# Side-chain substitutions in a minibinder against glutathione transferase

The starting design was a 66-residue, three-helix minibinder aimed at a glutathione transferase from a jawed vertebrate.

Target: MGLELYLDLISQPCRAVYIFARSNNIPFEFKHVELLKGQQRTEEFRKVNLLMTVPALKDDSFTLAESIAIFLYLARKFKTPDHWYPADLQKRARVDEYMAWQHTTIHAKAGIILVQKMLTLIITGKPVPAEKMQSLIEELNVVLSQFEEKFLQDKPFIAGTEVSLADLLALEDLVQPLSVGHDPFEGRPKLAEWRQRVEGAVGKQLCQEAHQVLLNSSNPSADKLPPEVLEHLKKKYLQ

Starting design: MSNYEIGKLVEEKSDENGLGYFEALYVIVEEYKEAKESGEITDEEYEEKLDELVDYLEDVLLSIMR

Helix 3 made most of the contacts. Its Leu61, Ile64 and Met65 lay against a largely hydrophobic target surface that included Ile112, Val115, Met118 and Leu119, while its acidic residues reached the target's Arg41, His232 and Lys236. Helix 2 ran along target residues 224 to 228, and helix 1 sat near target Glu43.

All structures here are predictions, and every effect on binding reflects how a model judged the interface, with nothing measured. Each mutant was compared with the reference, the best design up to that point.

## Y46F + L62M

Y46F + L62M left predicted binding about the same. In helix 3, Met62 settled against the target's Ile112 and Val115, which leucine had only grazed, while Phe46 stayed as peripheral as tyrosine. Binder Ile64 lost its backbone hydrogen bond to target Ser11. Neither substitution was kept.

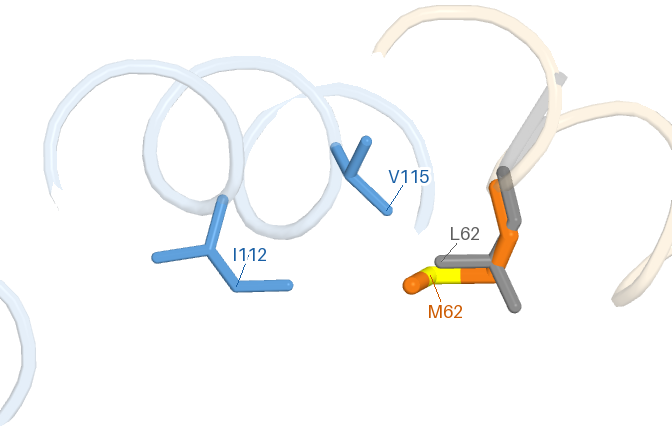
L62M beside target Ile112 and Val115, with the old side chain gray, the new one orange and target residues blue. Each close-up shows one of several predicted models, with close polar atoms joined by dashes; some don't hold up in repeat predictions, and the text doesn't count them.

## N3W

With N3W, expected affinity was essentially unchanged. Asparagine and tryptophan alike only brushed the target's Arg41 from helix 1, so the large ring added no real interface. The starting design remained the reference.

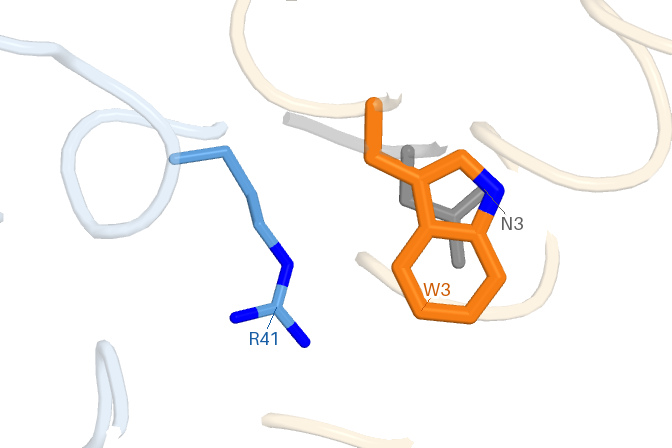
N3W near target Arg41.

## V29N + E47M + D59Q

V29N + E47M + D59Q ranked level with the reference and was not kept. Asn29, in helix 2, gained a hydrogen bond to target Glu228. In helix 3, Met47 gave up glutamate's hydrogen bond to target His232, and Gln59 touched target Arg41 without the former salt bridge. Gains and losses may have cancelled.

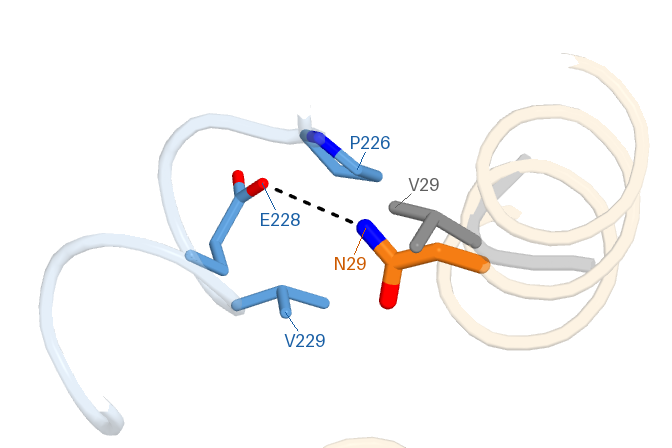
V29N with target Pro226, Glu228 and Val229.

## F22Q + D59Y + S63N

The model found F22Q + D59Y + S63N less likely to bind and could not place it reliably. Binder Phe22 had rested against target Lys224 and Leu225, Asp59 had paired with target Arg41, and Ser63 had hydrogen-bonded to target Gln40. Without a trustworthy structure, the contacts could not explain the decline.

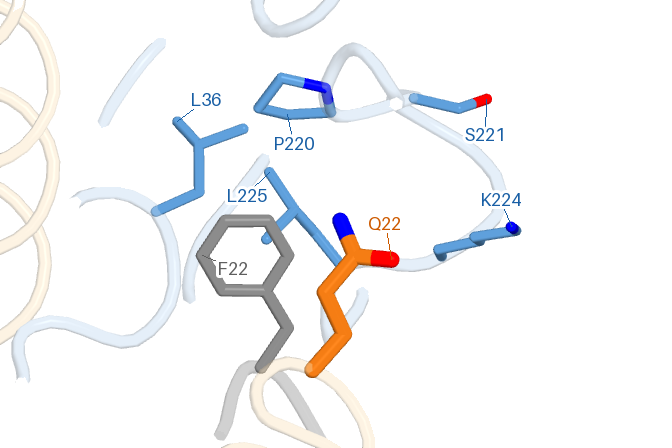
F22Q near target Lys224 and Leu225.

## L50D + L57P + D59E

L50D + L57P + D59E was predicted to weaken binding, and its placement was uncertain. In helix 3, Leu50 had contacted target Glu228 and His232, Leu57 target Leu225, and Asp59 target Arg41. Proline disrupts helices, and aspartate could be repelled by Glu228, but neither cause was tested separately.

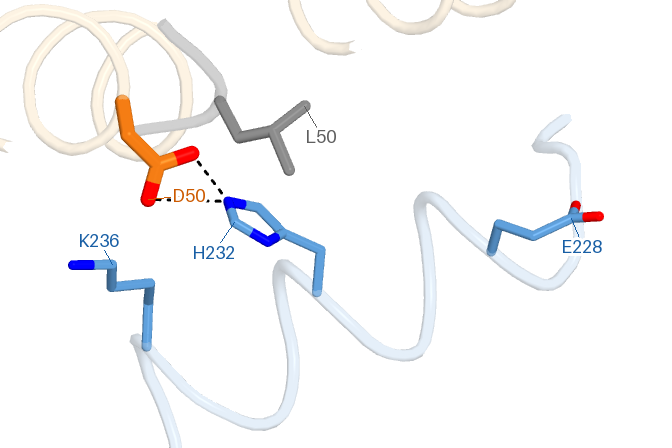
L50D near target Glu228, His232 and Lys236.

## F22Y + Y26H + L57I

F22Y + Y26H + L57I was expected to enhance affinity greatly and became the reference. In helix 2, Tyr22 preserved the contacts with target Lys224 and Leu225. His26 retained target Pro226 but lost tyrosine's wider contacts, including a hydrogen bond to the Leu225 backbone. In helix 3, Ile57 met Leu225 more lightly than leucine had. These sparser contacts did not explain the gain, which belonged to the set as a whole.

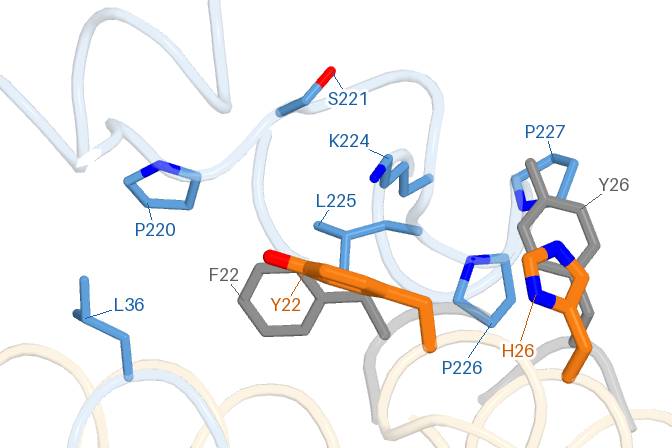
Y26H and F22Y along target Lys224, Leu225, Pro226 and Pro227.

## L53W + L61F

L53W + L61F ranked lower. In helix 3, Trp53 largely lost leucine's contact with target Val229. Phe61 kept the target's Met118, Leu119 and Ile122 and also reached Leu36 and Pro220. The bulky rings may have fitted poorly despite that wider reach.

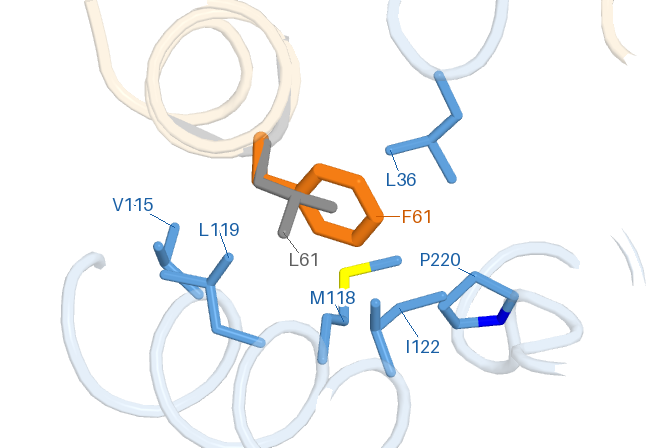
L61F among target Leu36, Met118, Leu119, Ile122 and Pro220.

## Y22F + H26E

Predicted binding weakened with Y22F + H26E. Binder Phe22 still touched target Lys224 and Leu225, and Glu26 still touched target Pro226, so their own contacts offered no explanation. The missing hydroxyl, the new negative charge or both could have mattered.

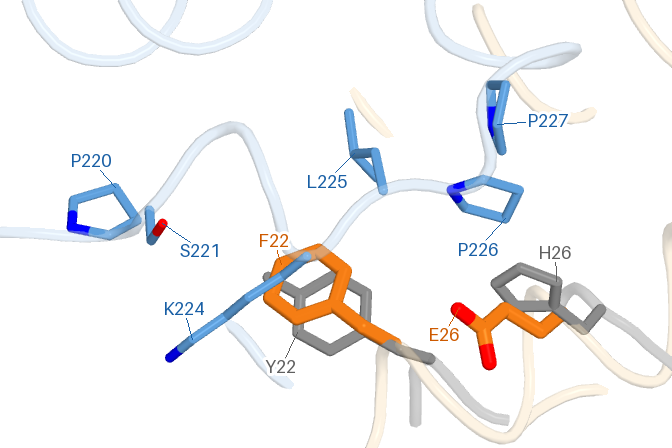
Y22F and H26E beside target Lys224, Leu225 and Pro226.

## E47Y

E47Y was expected to reduce affinity. Tyrosine stayed against the target's His232 but lost glutamate's hydrogen bond to it. That bond may have helped, although Met47 had also lost it in a combination that ranked level, so the ring itself may have been unsuitable.

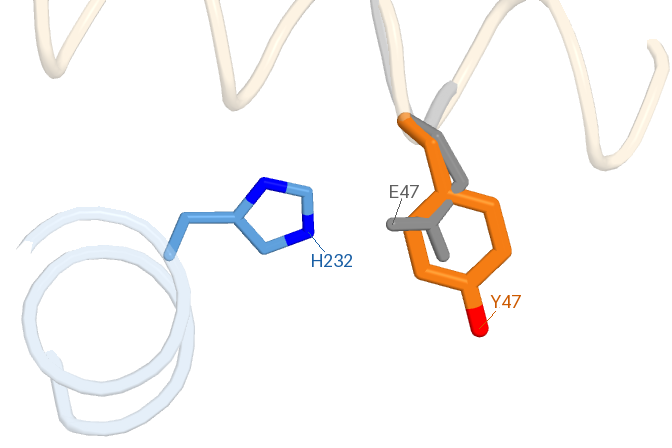
E47Y next to target His232.

## K8R + L25I + V29I

K8R + L25I + V29I was far less likely to bind, by the model. In helix 1, Arg8 loosened lysine's contact with target Glu43. In helix 2, Ile25 kept target Pro226, and Ile29 added target Val229 to valine's contacts. Meanwhile, binder Glu47, Leu50 and Leu53 lost contacts with target His232, Glu228 and Val229, respectively, suggesting that these conservative changes had disturbed helix 3.

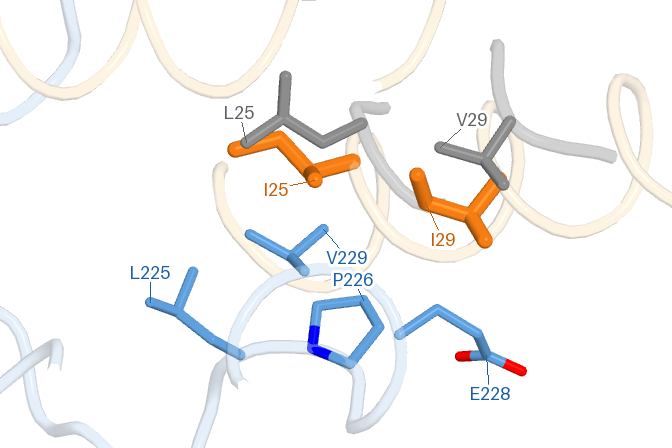
V29I and L25I near target Pro226, Glu228 and Val229.

## E11W + L50V

E11W + L50V was predicted to weaken binding. In the reference, Glu11 of helix 1 hydrogen-bonded to the backbone of target Glu43; tryptophan bonded to that of Gly38 instead. The shorter Val50 kept target His232 but traded Glu228 for Val229. Either change could have been responsible.

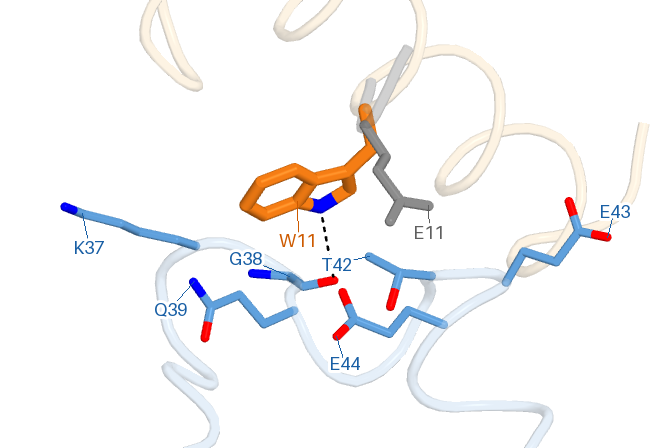
E11W near target Gly38, Gln39, Thr42 and Glu43.

## E11K + E58Q

Expected affinity fell with E11K + E58Q. Binder Lys11 kept target Thr42 but lost the bond to the Glu43 backbone. In helix 3, Glu58 had formed a salt bridge with target Lys236 and a hydrogen bond to Tyr237, whereas neutral Gln58 merely rested against target Leu233. Both polar losses were plausible causes.

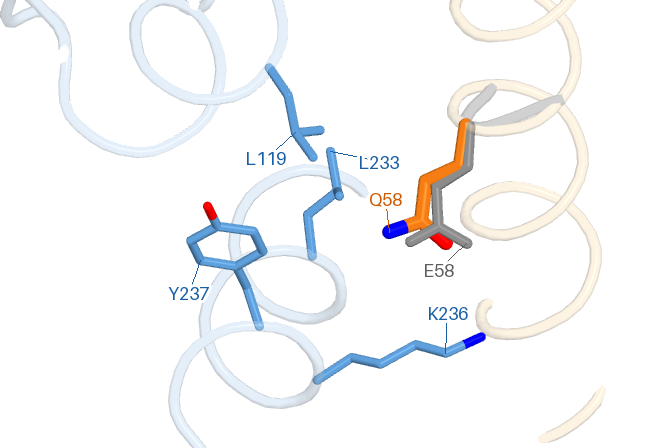
E58Q with target Leu233, Lys236 and Tyr237.

## N3D + Y21I + L61A

N3D + Y21I + L61A ranked far lower. Binder Asp3 gained a salt bridge with target Arg41, and Ile21, in helix 2, kept tyrosine's contact with target Lys37. Ala61, however, retained only target Leu119, losing Met118 and Ile122. Leaving this hydrophobic site underfilled was the likeliest cause, though it was not isolated.

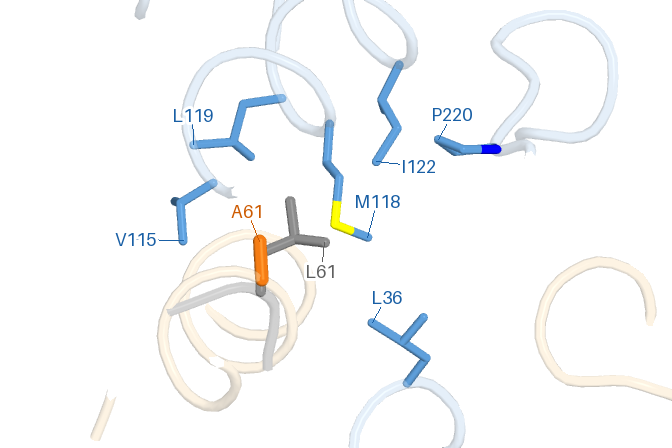
L61A facing target Met118, Leu119 and Ile122.

## E11R + M65F

By the model, E11R + M65F was less likely to bind. Binder Arg11 formed a salt bridge with target Glu44 but, like tryptophan and lysine, lost the bond to the Glu43 backbone. Phe65 kept methionine's contacts and also leaned on target His107, while binder Leu61 lost target Ile122. The ring may have displaced the end of helix 3.

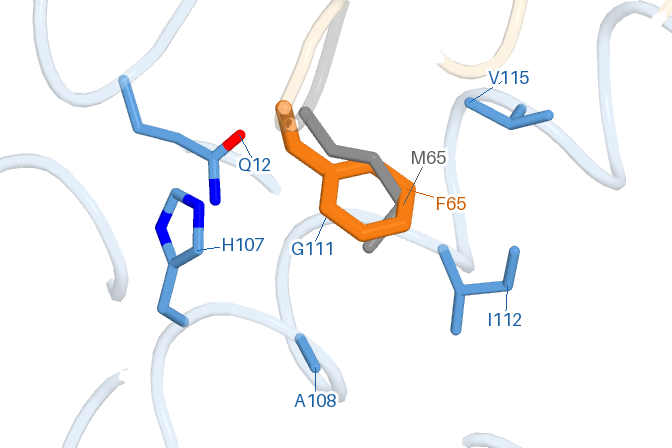
M65F among target His107, Ala108, Gly111, Ile112 and Val115.

## V54A

V54A was predicted to strengthen binding and was carried forward. Alanine, midway along helix 3, kept the target's His232 and Leu233 while releasing Val229, and binder Asp51 gained packing against His232. The smaller side chain may have let the helices sit more snugly, and alanine also favors helix formation more than valine does.

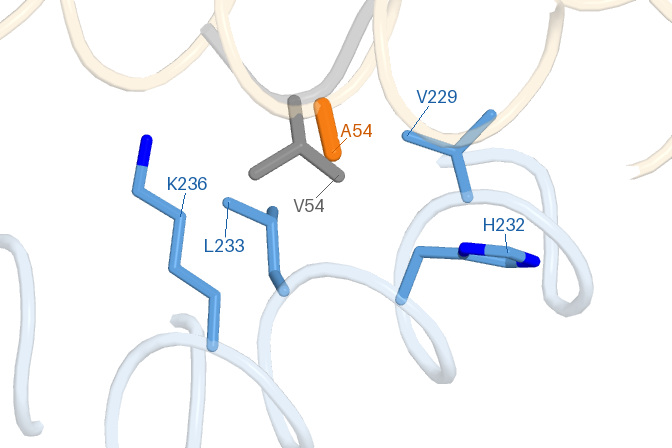
V54A against target Val229, His232 and Leu233.

## L50A

L50A was expected to reduce affinity sharply. Alanine still touched target His232 but no longer reached Glu228, and binder Asp51 lost its hydrogen bond to His232. Leucine's nonpolar bulk apparently supported this patch, consistent with the lower ranks of the mutants carrying Val50 or Asp50.

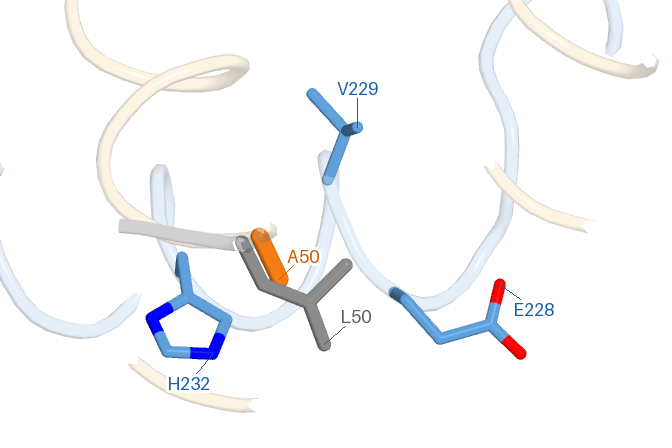
L50A near target Glu228, Val229 and His232.

## Y46Q

The Y46Q mutant ranked lower. Binder Tyr46 had only skimmed target Glu228, and glutamine made no lasting contact, a difference too small to explain the outcome. Since Phe46 had been tolerated in a combination, an aromatic ring here may have supported the binder's own fold.

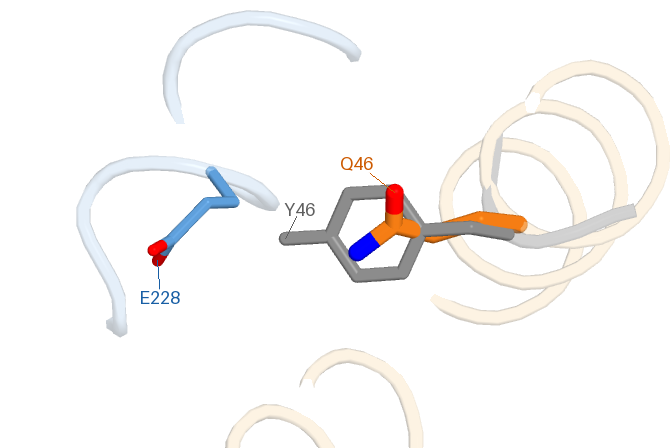
Y46Q near target Glu228.

## Y21M + R66Q

Y21M + R66Q was expected to enhance affinity, and both substitutions were kept. Binder Met21 preserved the contact with target Lys37. At the binder's C-terminus, Gln66 hydrogen-bonded to target Arg41, where Arg66 had only grazed target Val54. Arg66 had lain near Arg41 in the starting design, so relief of charge repulsion may have helped, though neither substitution was tested alone.

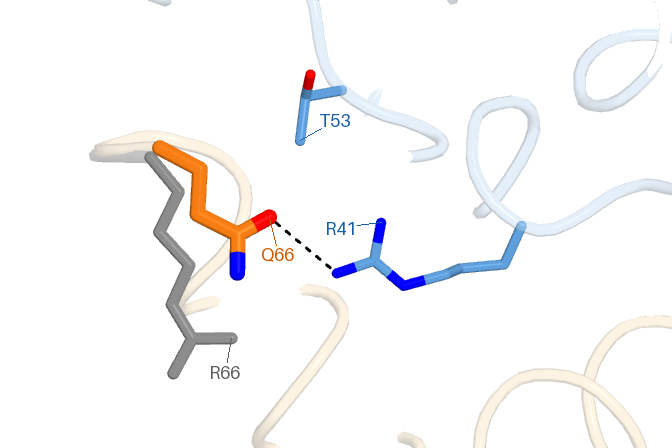
R66Q with target Arg41 and Thr53.

## The final design and the target's preferences

This last mutant was the best overall. Carrying Y21M + F22Y + Y26H + V54A + L57I + R66Q, it ranked far above the starting design, and its interface was predicted with confidence.

Final design: MSNYEIGKLVEEKSDENGLGMYEALHVIVEEYKEAKESGEITDEEYEEKLDELADYIEDVLLSIMQ

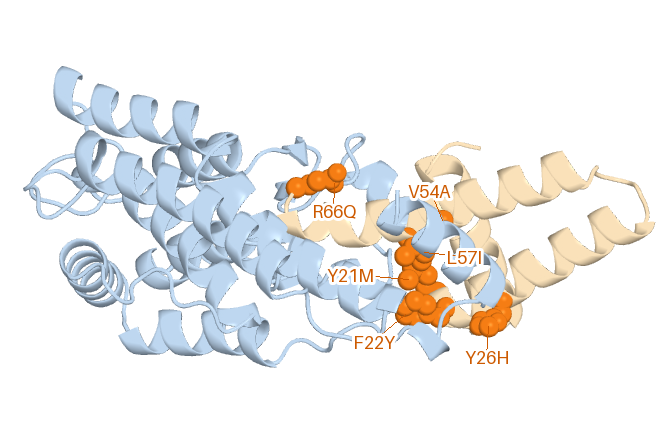
The final complex, with the target pale blue, the binder pale orange and side chains that differ from the start as orange spheres.

The predictions favored a nonpolar face on helix 3, with size matched to each site. Binder Leu61, Ile64 and Met65 covered the target's hydrophobic surface around Ile112, Val115 and Met118. The clearest evidence came from single substitutions near target His232, where position 50 favored leucine's bulk and position 54 favored small alanine. In helix 2, Tyr22 and His26 lay along target residues 224 to 226, favored as a set with Ile57.

Around these sites, the favored designs had polar partners for the target: Glu47 and Asp51 for His232, Asp55 and Glu58 for Lys236, Asp59 and neutral Gln66 for Arg41, and Glu11 for the Glu43 backbone.

The predictions argued against shrinking binder Leu50, putting tyrosine at 47 or glutamine at 46. On evidence from combinations only, they also disfavored replacing Glu11, resizing Leu61, adding rings at 53 or 65, and putting proline in helix 3.